How does an antibody hold a surface that is greasy in one place and polar right beside it? This site, on the OmpA-like domain of motility protein B from Escherichia coli O157:H7, offers hydrophobic side chains on a helix and nearby strands, bordered by loops whose polar groups need partners if they give up water.

Here is the target: LRIQIIDSQNRPMFRTGSADVEPYMRDILRAIAPVLNGIPNRISLSGHTDDFPYASGEKGYSNWELSADRANASRRELMVGGLDSGKVLRVVGMAATMRLSDRGPDDAVNRRISLLVLNKQ

And here is the starting antibody Fv: VH: QVQLVQSGAEVKKPGSSVKVSCKASGYNFAINLVSWVRQAPGQGLEYLGYIIPILDLINYNDKFKGRVTITADKSTSTAYMELSSLRSEDTAVYYCARPTKKDLGTSMAVWGQGTMVTVSS VL: DVVMTQSPLSLPVTLGQPASISCRSSQSLVDSNGNTLLYWFQQRPGQSPRRLIYKASNRASGVPDRFSGSGSGTDFTLKISRVEAEDVGVYYCMQAVELPLTFGQGTKLEIK

The predicted pose of the binder on its target:
């Protein structure tokens, strides 16, 4: 079961080129962490980018690195909110390979985190 | 004291759909899990699914084979459960339920008043 | 799915006497944090279910102290030390260790 964290106002979780979690999303992640502890499932966190090429001048840094950094930044915010240490199974960077099908490839909502809720087995 | 108010009784024909609402008050609806349970006349309790509204994180009981759709409207603090392709066996009282702060997750601490759905030709 | 089995299914009790309801699960209800995710509900005639016990042994707010829950692993008991007239209804156990959430069949408590 895969779930996308998308604000109801379609606000992006991250600015272009940044792995810094937007303040409103930081507050949400911290608030949901104890709720996630209360369901029996473990989770996989995936980070995503829009389809714009990464424009930073940093050598060797691409949408792959950016998406992985976004997933980890989000994991850290969940941990601050109290997520149990065993709740996260894995953290994955997906770059722009999994854009939302009802949106354009450059839409800011593609700068997001997705949760895969895993069966207990 | 009950903080969940459900929509009124419904009489439906086989093959149609029903959508039951569950309006919450007095707590942070968006971050708290809402569960749906039904009870056929003279029978026990049966789990349908849950939603965590802010995440749009939904679990369905596979027994219903995609006939159940659970949604939430955070702006009105209202959860919905829609059951499609109704059969006479779907005649039941439908309940929503939520946890409390002391036991988050799927504890079903607070229950709505129930909504009777009758399916008859 | 975790199967929850209650006994007895019908429980006639004399007013003022104790009552005991058993619930057995097909697998352990202990989660990775050591919590036992077993819950007891009361449904009085014509009413919504009401939670009595959470996490096997914790009495919910507003529940009289004559109600108690015990047990661990796969075997659980709800006890009423002195049955009162308002205790008439159906009692359900529920597990929350695995999805889908599952309930016992119910135990109907009646006054003799």
């Amino acid at each position: 079961l895969r779930i996308q964290i998308i604000d109801s106002q379609n606000r992006p979780m991250f600015r272009t080129g940044s792995a810094d979690v937007e303040p409103y999303m930081r507050d949400i992640l911290r608030a949901i962490a104890p709720v996630l502890n209360g369901i029996p499932n473990r989770i996989s966190l995936s980070g995503h980018t829009d389809d714009f090429p990464y424009a930073s001048g940093e050598k060797g840094y691409s949408n792959w690195e950016l998406s992985a950094d976004r997933a980890n930044a989000s994991r850290r915010e969940l941990m601050v909110g109290g997520l149990d240490s065993g709740k996260v199974l894995r953290v994955v960077g997906m770059a722009a390979t999994m854009r939302l099908s009802d949106r354009g490839p450059d839409d800011a909502v593609n700068r997001r985190i997705s949760l895969l809720v895993l069966n207990k087995q | 004291q009950v903080q969940l108010v459900q929509s009124g009784a419904e009489v439906k024909k086989p093959g149609s759909s029903v959508k039951v609402s569950c309006k919450a008050s007095g707590y942070n609806f968006a971050i708290n899990l809402v569960s749906w349970v039904r009870q056929a006349p003279g029978q026990g309790l049966e789990y349908l699914g849950y939603i965590i509204p802010i995440l749009d994180l939904i679990n369905y009981n596979d027994k219903f084979k995609g006939r159940v759709t659970i949604t939430a409207d955070k702006s009105t603090s209202t959860a919905y459960m829609e059951l499609s392709s109704l059969r006479s066996e779907d005649t039941a009282v439908y309940y929503c339920a939520r946890p409390t702060k002391k036991d988050l997750g799927t504890s079903m601490a607070v229950w709505g008043q129930g909504t009777m759905v009758t399916v008859s030709s | 799915d975790v199967v929850m089995t209650q006994s007895p299914l019908s429980l006639p009790v004399t007013l003022g006497q104790p009552a005991s309801i058993s619930c057995r699960s097909s697998q352990s209800l202990v989660d990775s944090n050591g919590n036992t995710l077993l819950y007891w509900f009361q449904q009085r005639p014509g009413q919504s279910p009401r939670r009595l016990i959470y996490k096997a042994s914790n009495r919910a707010s507003g529940v009289p102290d004559r109600f108690s829950g015990s047990g661990s692993g796969t075997d659980f008991t709800l006890k009423i030390s002195r049955v009162e007239a308002e205790d008439v209804g159906v009692y359900y156990c529920m597990q929350a260790v695995e999805l889908p959430l599952t309930f016992g069949q119910g135990t109907k408590l009646e006054i003799k």

Numbering is sequential along each chain, with no antibody scheme applied. None of these binders has been made or tested; structures and binding effects alike are predictions. We compare each variant with the baseline, the best design so far.

## Variant 1

We begin with light-chain L37->K + V97->W + L99->H, and the modelled interaction gets much stronger. The starting design has no reliable placement on the target. Now light-chain H99 forms backbone-to-backbone hydrogen bonds with target P40 and N119, light-chain W97 lies against target Q121 and bonds to it through its own backbone, and light-chain K37 grazes target N37 and G38. We cannot divide the credit yet, and all three carry forward.

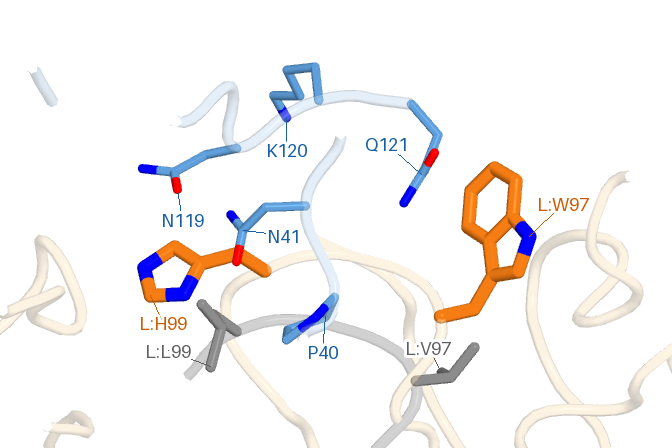
Light-chain L99->H + V97->W near target P40, N119 and Q121, with old side chains gray, new ones orange and target residues blue. These views use one predicted model apiece and draw its polar contacts as dashes; the text follows the consensus of the predictions, so the two can differ.

## Variant 2

Light-chain N33->D + K37->Q + H99->V makes the modelled interaction much weaker. In the baseline, light-chain N33 hydrogen-bonds to target D84 and light-chain H99 holds the target backbone. The variant cannot be placed reliably, so we have no new contacts to explain the loss.

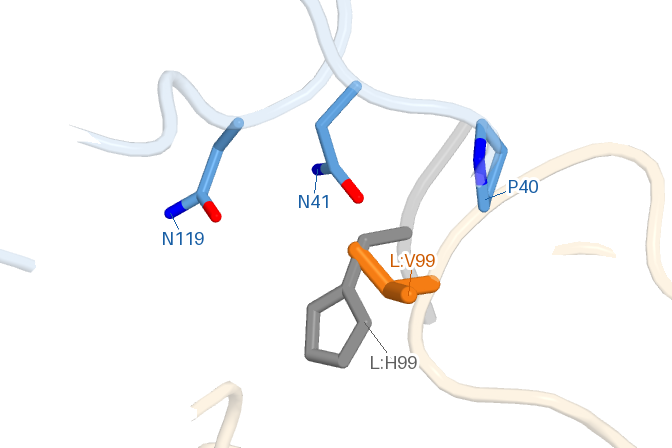
Light-chain H99->V beside target P40, N41 and N119.

## Variant 3

With heavy-chain Y50->N alone, the modelled interaction is far weaker, and no dependable pose remains. The tyrosine rests on target I39 and hydrogen-bonds to target N41. Asparagine is probably too short to do both jobs.

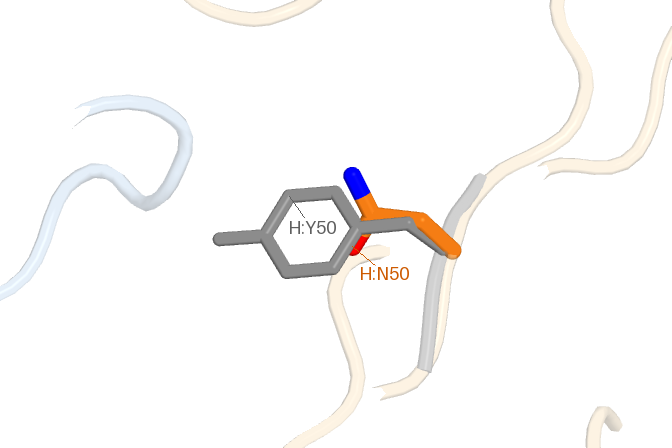
Heavy-chain Y50->N, with the old binder laid onto the new pose and no target residue near enough to draw.

## Variant 4

Next, heavy-chain L33->Y weakens the modelled interaction. Leucine only brushes target I39, whereas tyrosine covers target V35, G38 and I39 and bonds to that glycine's backbone. But heavy-chain I54 and L55 lose target I28 and I32, suggesting that the larger ring disturbs neighboring packing.

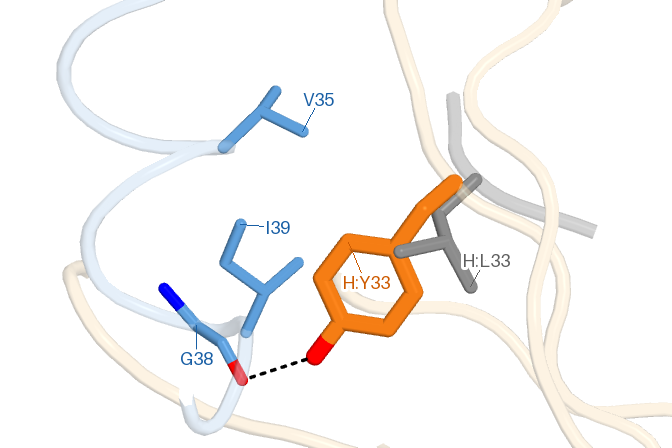
Heavy-chain L33->Y with target V35, G38 and I39.

## Variant 5

Heavy-chain L104->N + light-chain S32->E + light-chain H99->T gives a weaker modelled interaction. The asparagine trades hydrophobic contact with target P34 and V35 for contact with N37 and a backbone bond to G38. The glutamate reaches target R42, while the threonine loses histidine's backbone bonds. Either loss could be responsible.

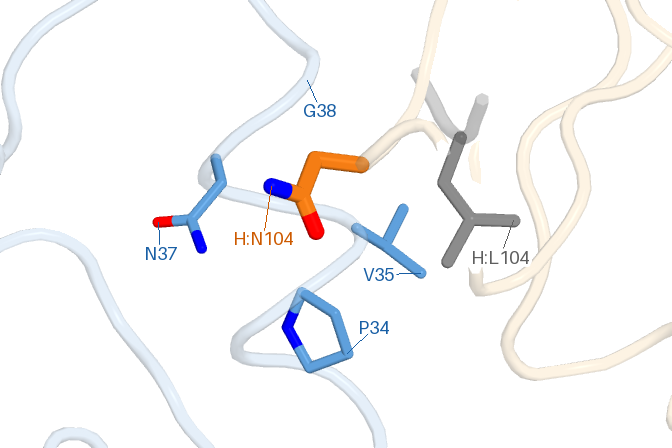
Heavy-chain L104->N among target P34, V35, N37 and G38.

## Variant 6

When we apply light-chain H99->L, the modelled interaction gets weaker. Leucine touches target P40, but the backbone bonds to P40 and N119 disappear. Any residue has a backbone, so why should this matter? Presumably the histidine side chain helps position the loop for that pairing.

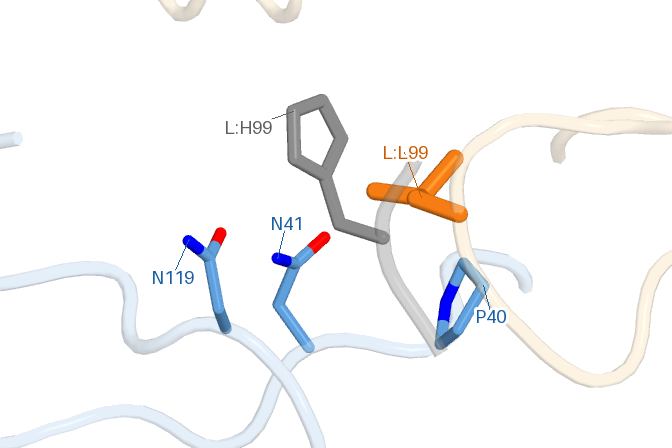
Light-chain H99->L near target P40, N41 and N119.

## Variant 7

The combination heavy-chain L57->W + heavy-chain T106->Y + light-chain A96->Y weakens the modelled interaction. Tryptophan extends beyond target I3 and V117 to more hydrophobic residues, but heavy-chain Y106 loses threonine's hydrogen bonds to target G38, and light-chain Y96 makes only glancing contact. Added bulk apparently fails to repay what it displaces.

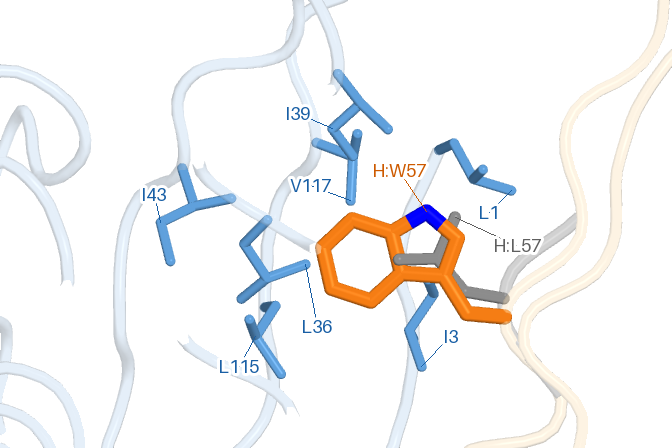
Heavy-chain L57->W with target residues including I3, L36, I39 and V117.

## Variant 8

Light-chain H99->V, now on its own, leaves the modelled interaction weaker. Valine sits against target P40 and N119 without histidine's backbone bonds, and heavy-chain N59 loses its bond to target N119. Nonpolar contact seems a poor substitute here.

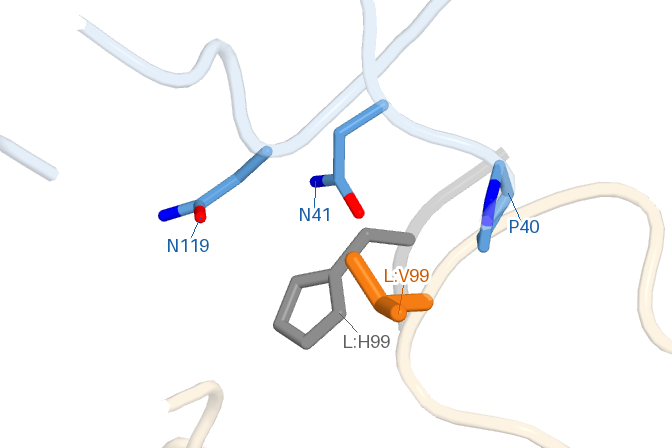
Light-chain H99->V with target P40, N41 and N119.

## Variant 9

After light-chain E98->Q, the modelled interaction is about the same. Glutamine keeps contact with target Q121 but gives up the bond to its backbone and the contact with target K120. New heavy-chain contacts may compensate. The baseline keeps glutamate.

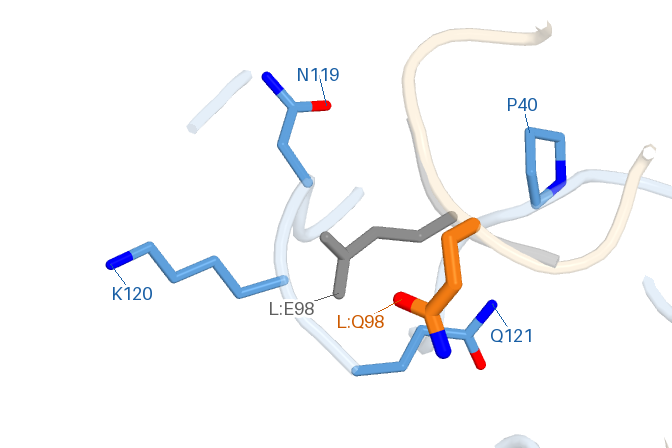
Light-chain E98->Q beside target P40, N119, K120 and Q121.

## Variant 10

Heavy-chain G105->S strengthens the modelled interaction and joins the baseline. Like glycine, serine only skims the target helix. Light-chain K37 gains a hydrogen bond to the backbone of target N37, while heavy-chain T106 loses its bonds to target G38. The loop may settle differently, but these contacts do not clearly explain the gain.

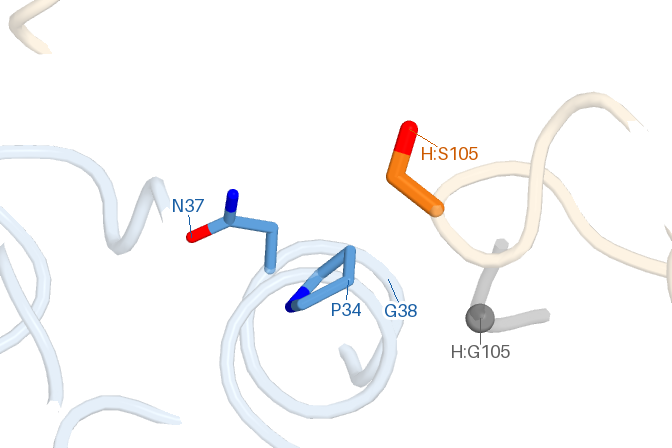
Heavy-chain G105->S near target P34, N37 and G38, with the old binder laid onto the new pose.

## Variant 11

With heavy-chain L104->P, the modelled interaction weakens. Both side chains meet target P34 and V35, yet farther away light-chain N33 lets go of target D84. Proline's restricted backbone may alter how the antibody sits.

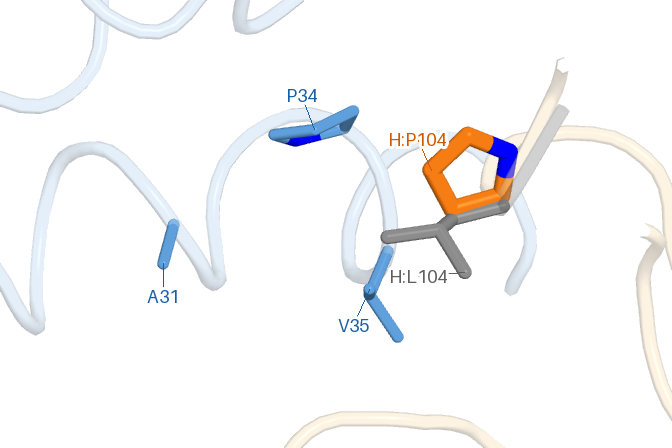
Heavy-chain L104->P beside target A31, P34 and V35.

## Variant 12

Heavy-chain D56->N + light-chain N33->D + light-chain H99->V produces a much weaker modelled interaction. The asparagine gains a backbone bond to target Q4, but the aspartate puts negative charge beside target D84, and the valine loses backbone bonds to target P40 and K120. Valine is a suspect, given its earlier result alone, though nothing here isolates it.

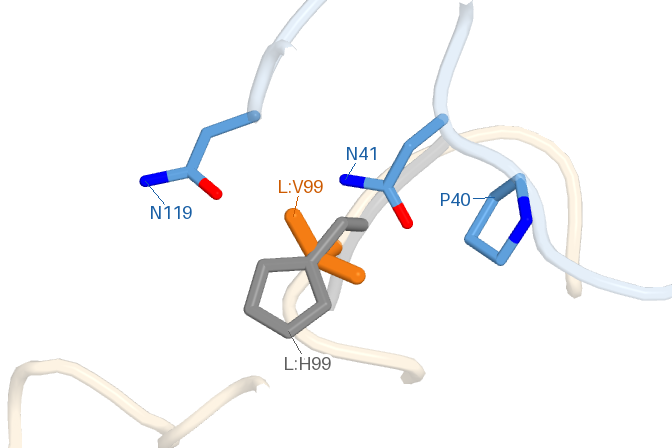
Light-chain H99->V alongside target P40, N41 and N119.

## Variant 13

We revisit light-chain H99->L on the current baseline, and the modelled interaction gets far weaker. Leucine retains only nonpolar contact with target P40. Heavy-chain Y50 and N59 also lose their bonds to target N41 and N119, so this position seems to help align both chains.

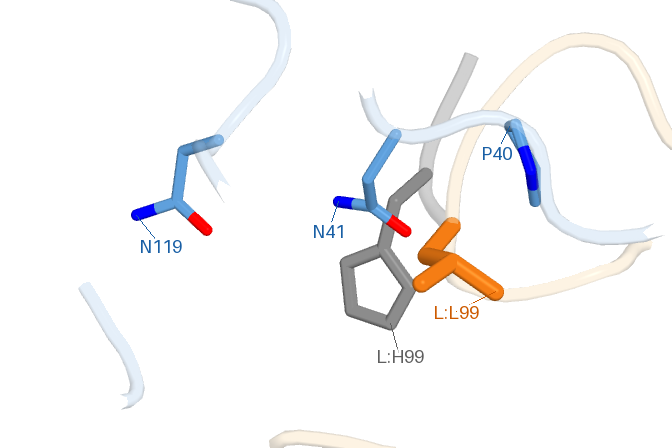
Light-chain H99->L with target P40, N41 and N119.

## Variant 14

Light-chain W97->Q probably weakens the modelled interaction. Tryptophan's packing and backbone bond with target Q121 vanish, and glutamine scarcely reaches target P40. The broad ring may help hold the end of the target chain, though the result is uncertain.

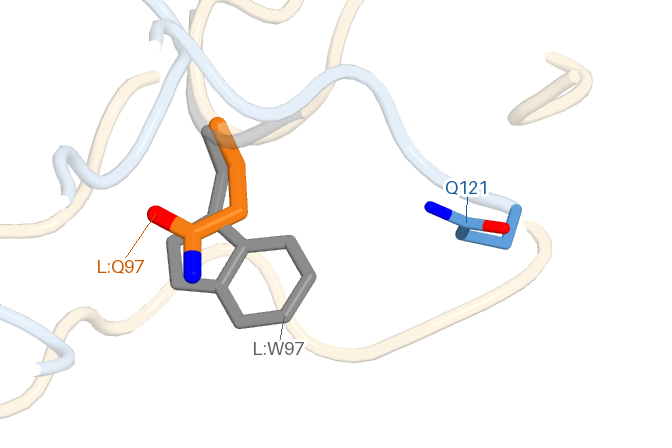
Light-chain W97->Q next to target Q121.

## Variant 15

Taken alone, light-chain N33->D leaves the modelled interaction essentially unchanged. Aspartate loses the hydrogen bond to target D84 and faces its like charge, but gains bonds to the backbone of target S85 and G86. These effects plausibly cancel, so this mutation alone is unlikely to explain variant 12. Asparagine stays.

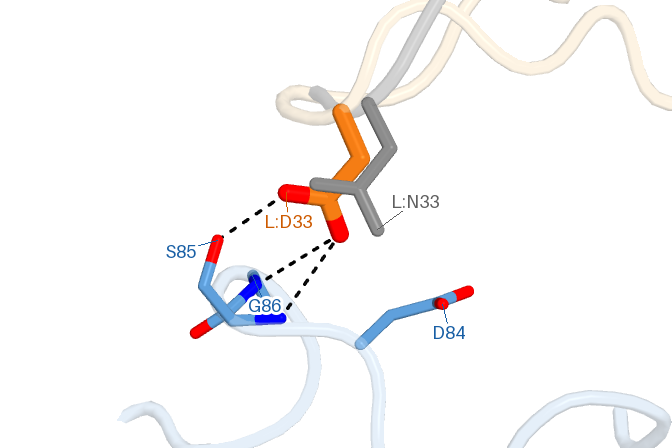
Light-chain N33->D beside target D84, S85 and G86.

## Variant 16

With heavy-chain L55->I, the modelled interaction gets stronger, and we carry the mutation forward. Leucine touches target I5 and I32, isoleucine only I32. Meanwhile light-chain H99 regains its backbone bond to target N119. Branching nearer the backbone may seat the antibody better, although the local contacts do not show why.

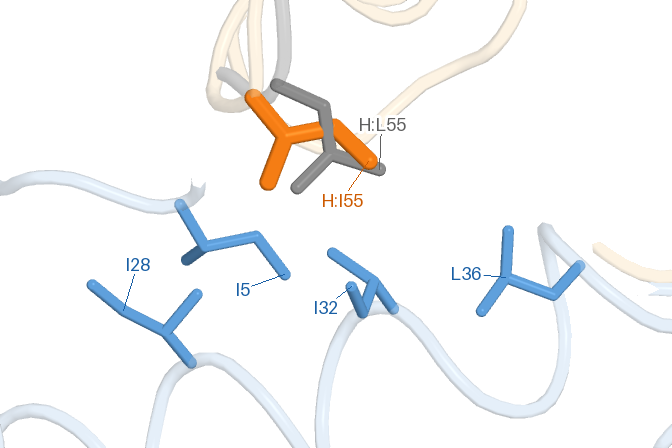
Heavy-chain L55->I among target I5, I28, I32 and L36.

## Variant 17

Heavy-chain S105->G + light-chain W97->V + light-chain H99->L restores three starting residues, and the modelled interaction becomes much weaker. The pose shifts, and the two light-chain positions lose their backbone bonds to target P40, N119, K120 and Q121. That agrees with the single mutations, without telling us each one's share.

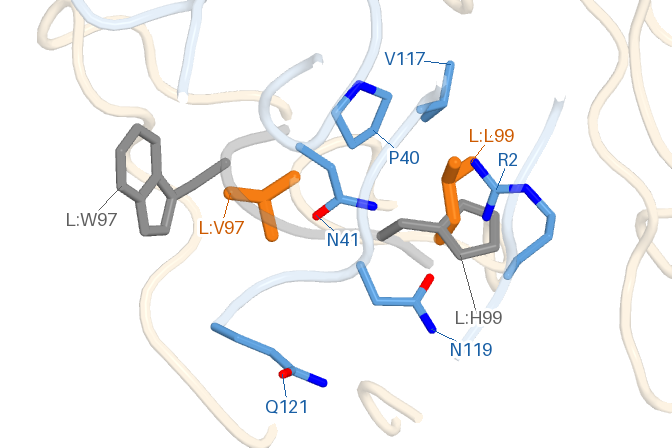
Light-chain H99->L + W97->V with target residues including P40, N119 and Q121.

## Variant 18

Heavy-chain I31->W + light-chain N33->H + light-chain H99->F weakens the modelled interaction. Tryptophan spreads from target A31 onto I28 and I32, but light-chain H33 lacks the bonds to target D84 and S85. Phenylalanine keeps the backbone bond to target N119 and loses those to P40 and K120. Extra packing may not cover these polar losses.

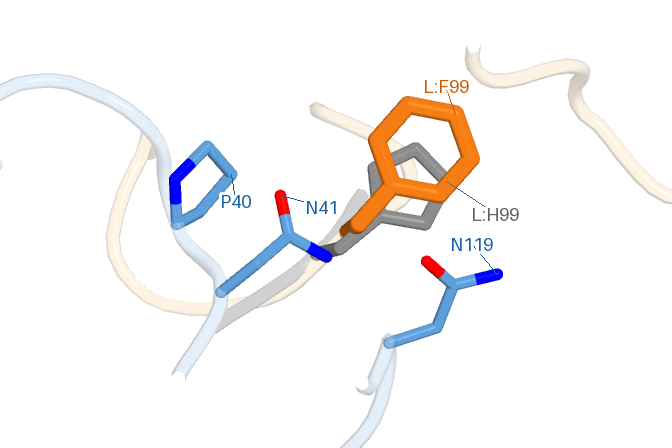
Light-chain H99->F near target P40, N41 and N119.

## What the predictions favor

The best design overall is variant 16, carrying heavy-chain L55->I + G105->S and light-chain L37->K + V97->W + L99->H. Its modelled interaction is much stronger than that of the start, with moderate confidence in the predicted interface.

Here is its sequence: VH: QVQLVQSGAEVKKPGSSVKVSCKASGYNFAINLVSWVRQAPGQGLEYLGYIIPIIDLINYNDKFKGRVTITADKSTSTAYMELSSLRSEDTAVYYCARPTKKDLSTSMAVWGQGTMVTVSS VL: DVVMTQSPLSLPVTLGQPASISCRSSQSLVDSNGNTKLYWFQQRPGQSPRRLIYKASNRASGVPDRFSGSGSGTDFTLKISRVEAEDVGVYYCMQAWEHPLTFGQGTKLEIK

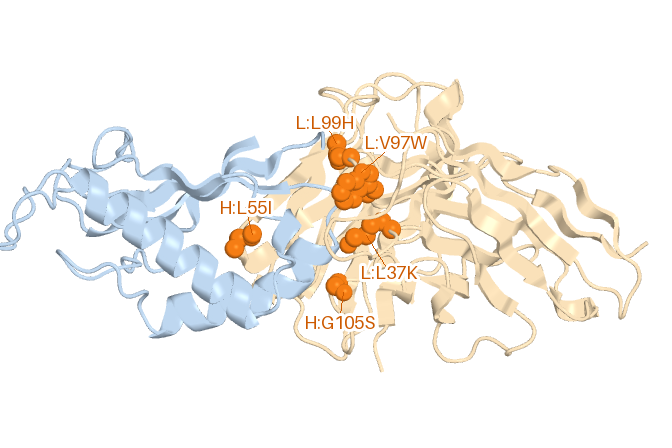
The whole final complex, with the target pale blue, the binder pale orange and side chains that differ from the start as orange spheres.

So what does this target want? Along its polar loops, the predictions favor backbone hydrogen bonding. Light-chain H99 is the clearest case, pairing with target P40, N119 and K120; every variant that replaces it fares worse. Light-chain W97 probably helps at target Q121. Light-chain K37 bonds to the target backbone, though it is never changed alone, while light-chain positions 33 and 98 tolerate either an amide or an acid.

Where polar meets greasy, the predictions favor heavy-chain Y50, combining a ring for target I39 with a hydrogen bond to target N41. Over the hydrophobic helix and strands, they favor medium-sized aliphatic side chains, such as heavy-chain I55, L57 and L104, with serine preferred to glycine at heavy-chain position 105.

They argue against shortening heavy-chain Y50 to asparagine, putting proline at heavy-chain position 104, or adding aromatic bulk over the hydrophobic patch. In these models, a side chain that gains contacts locally often comes with losses elsewhere, so judge each mutation across the whole interface.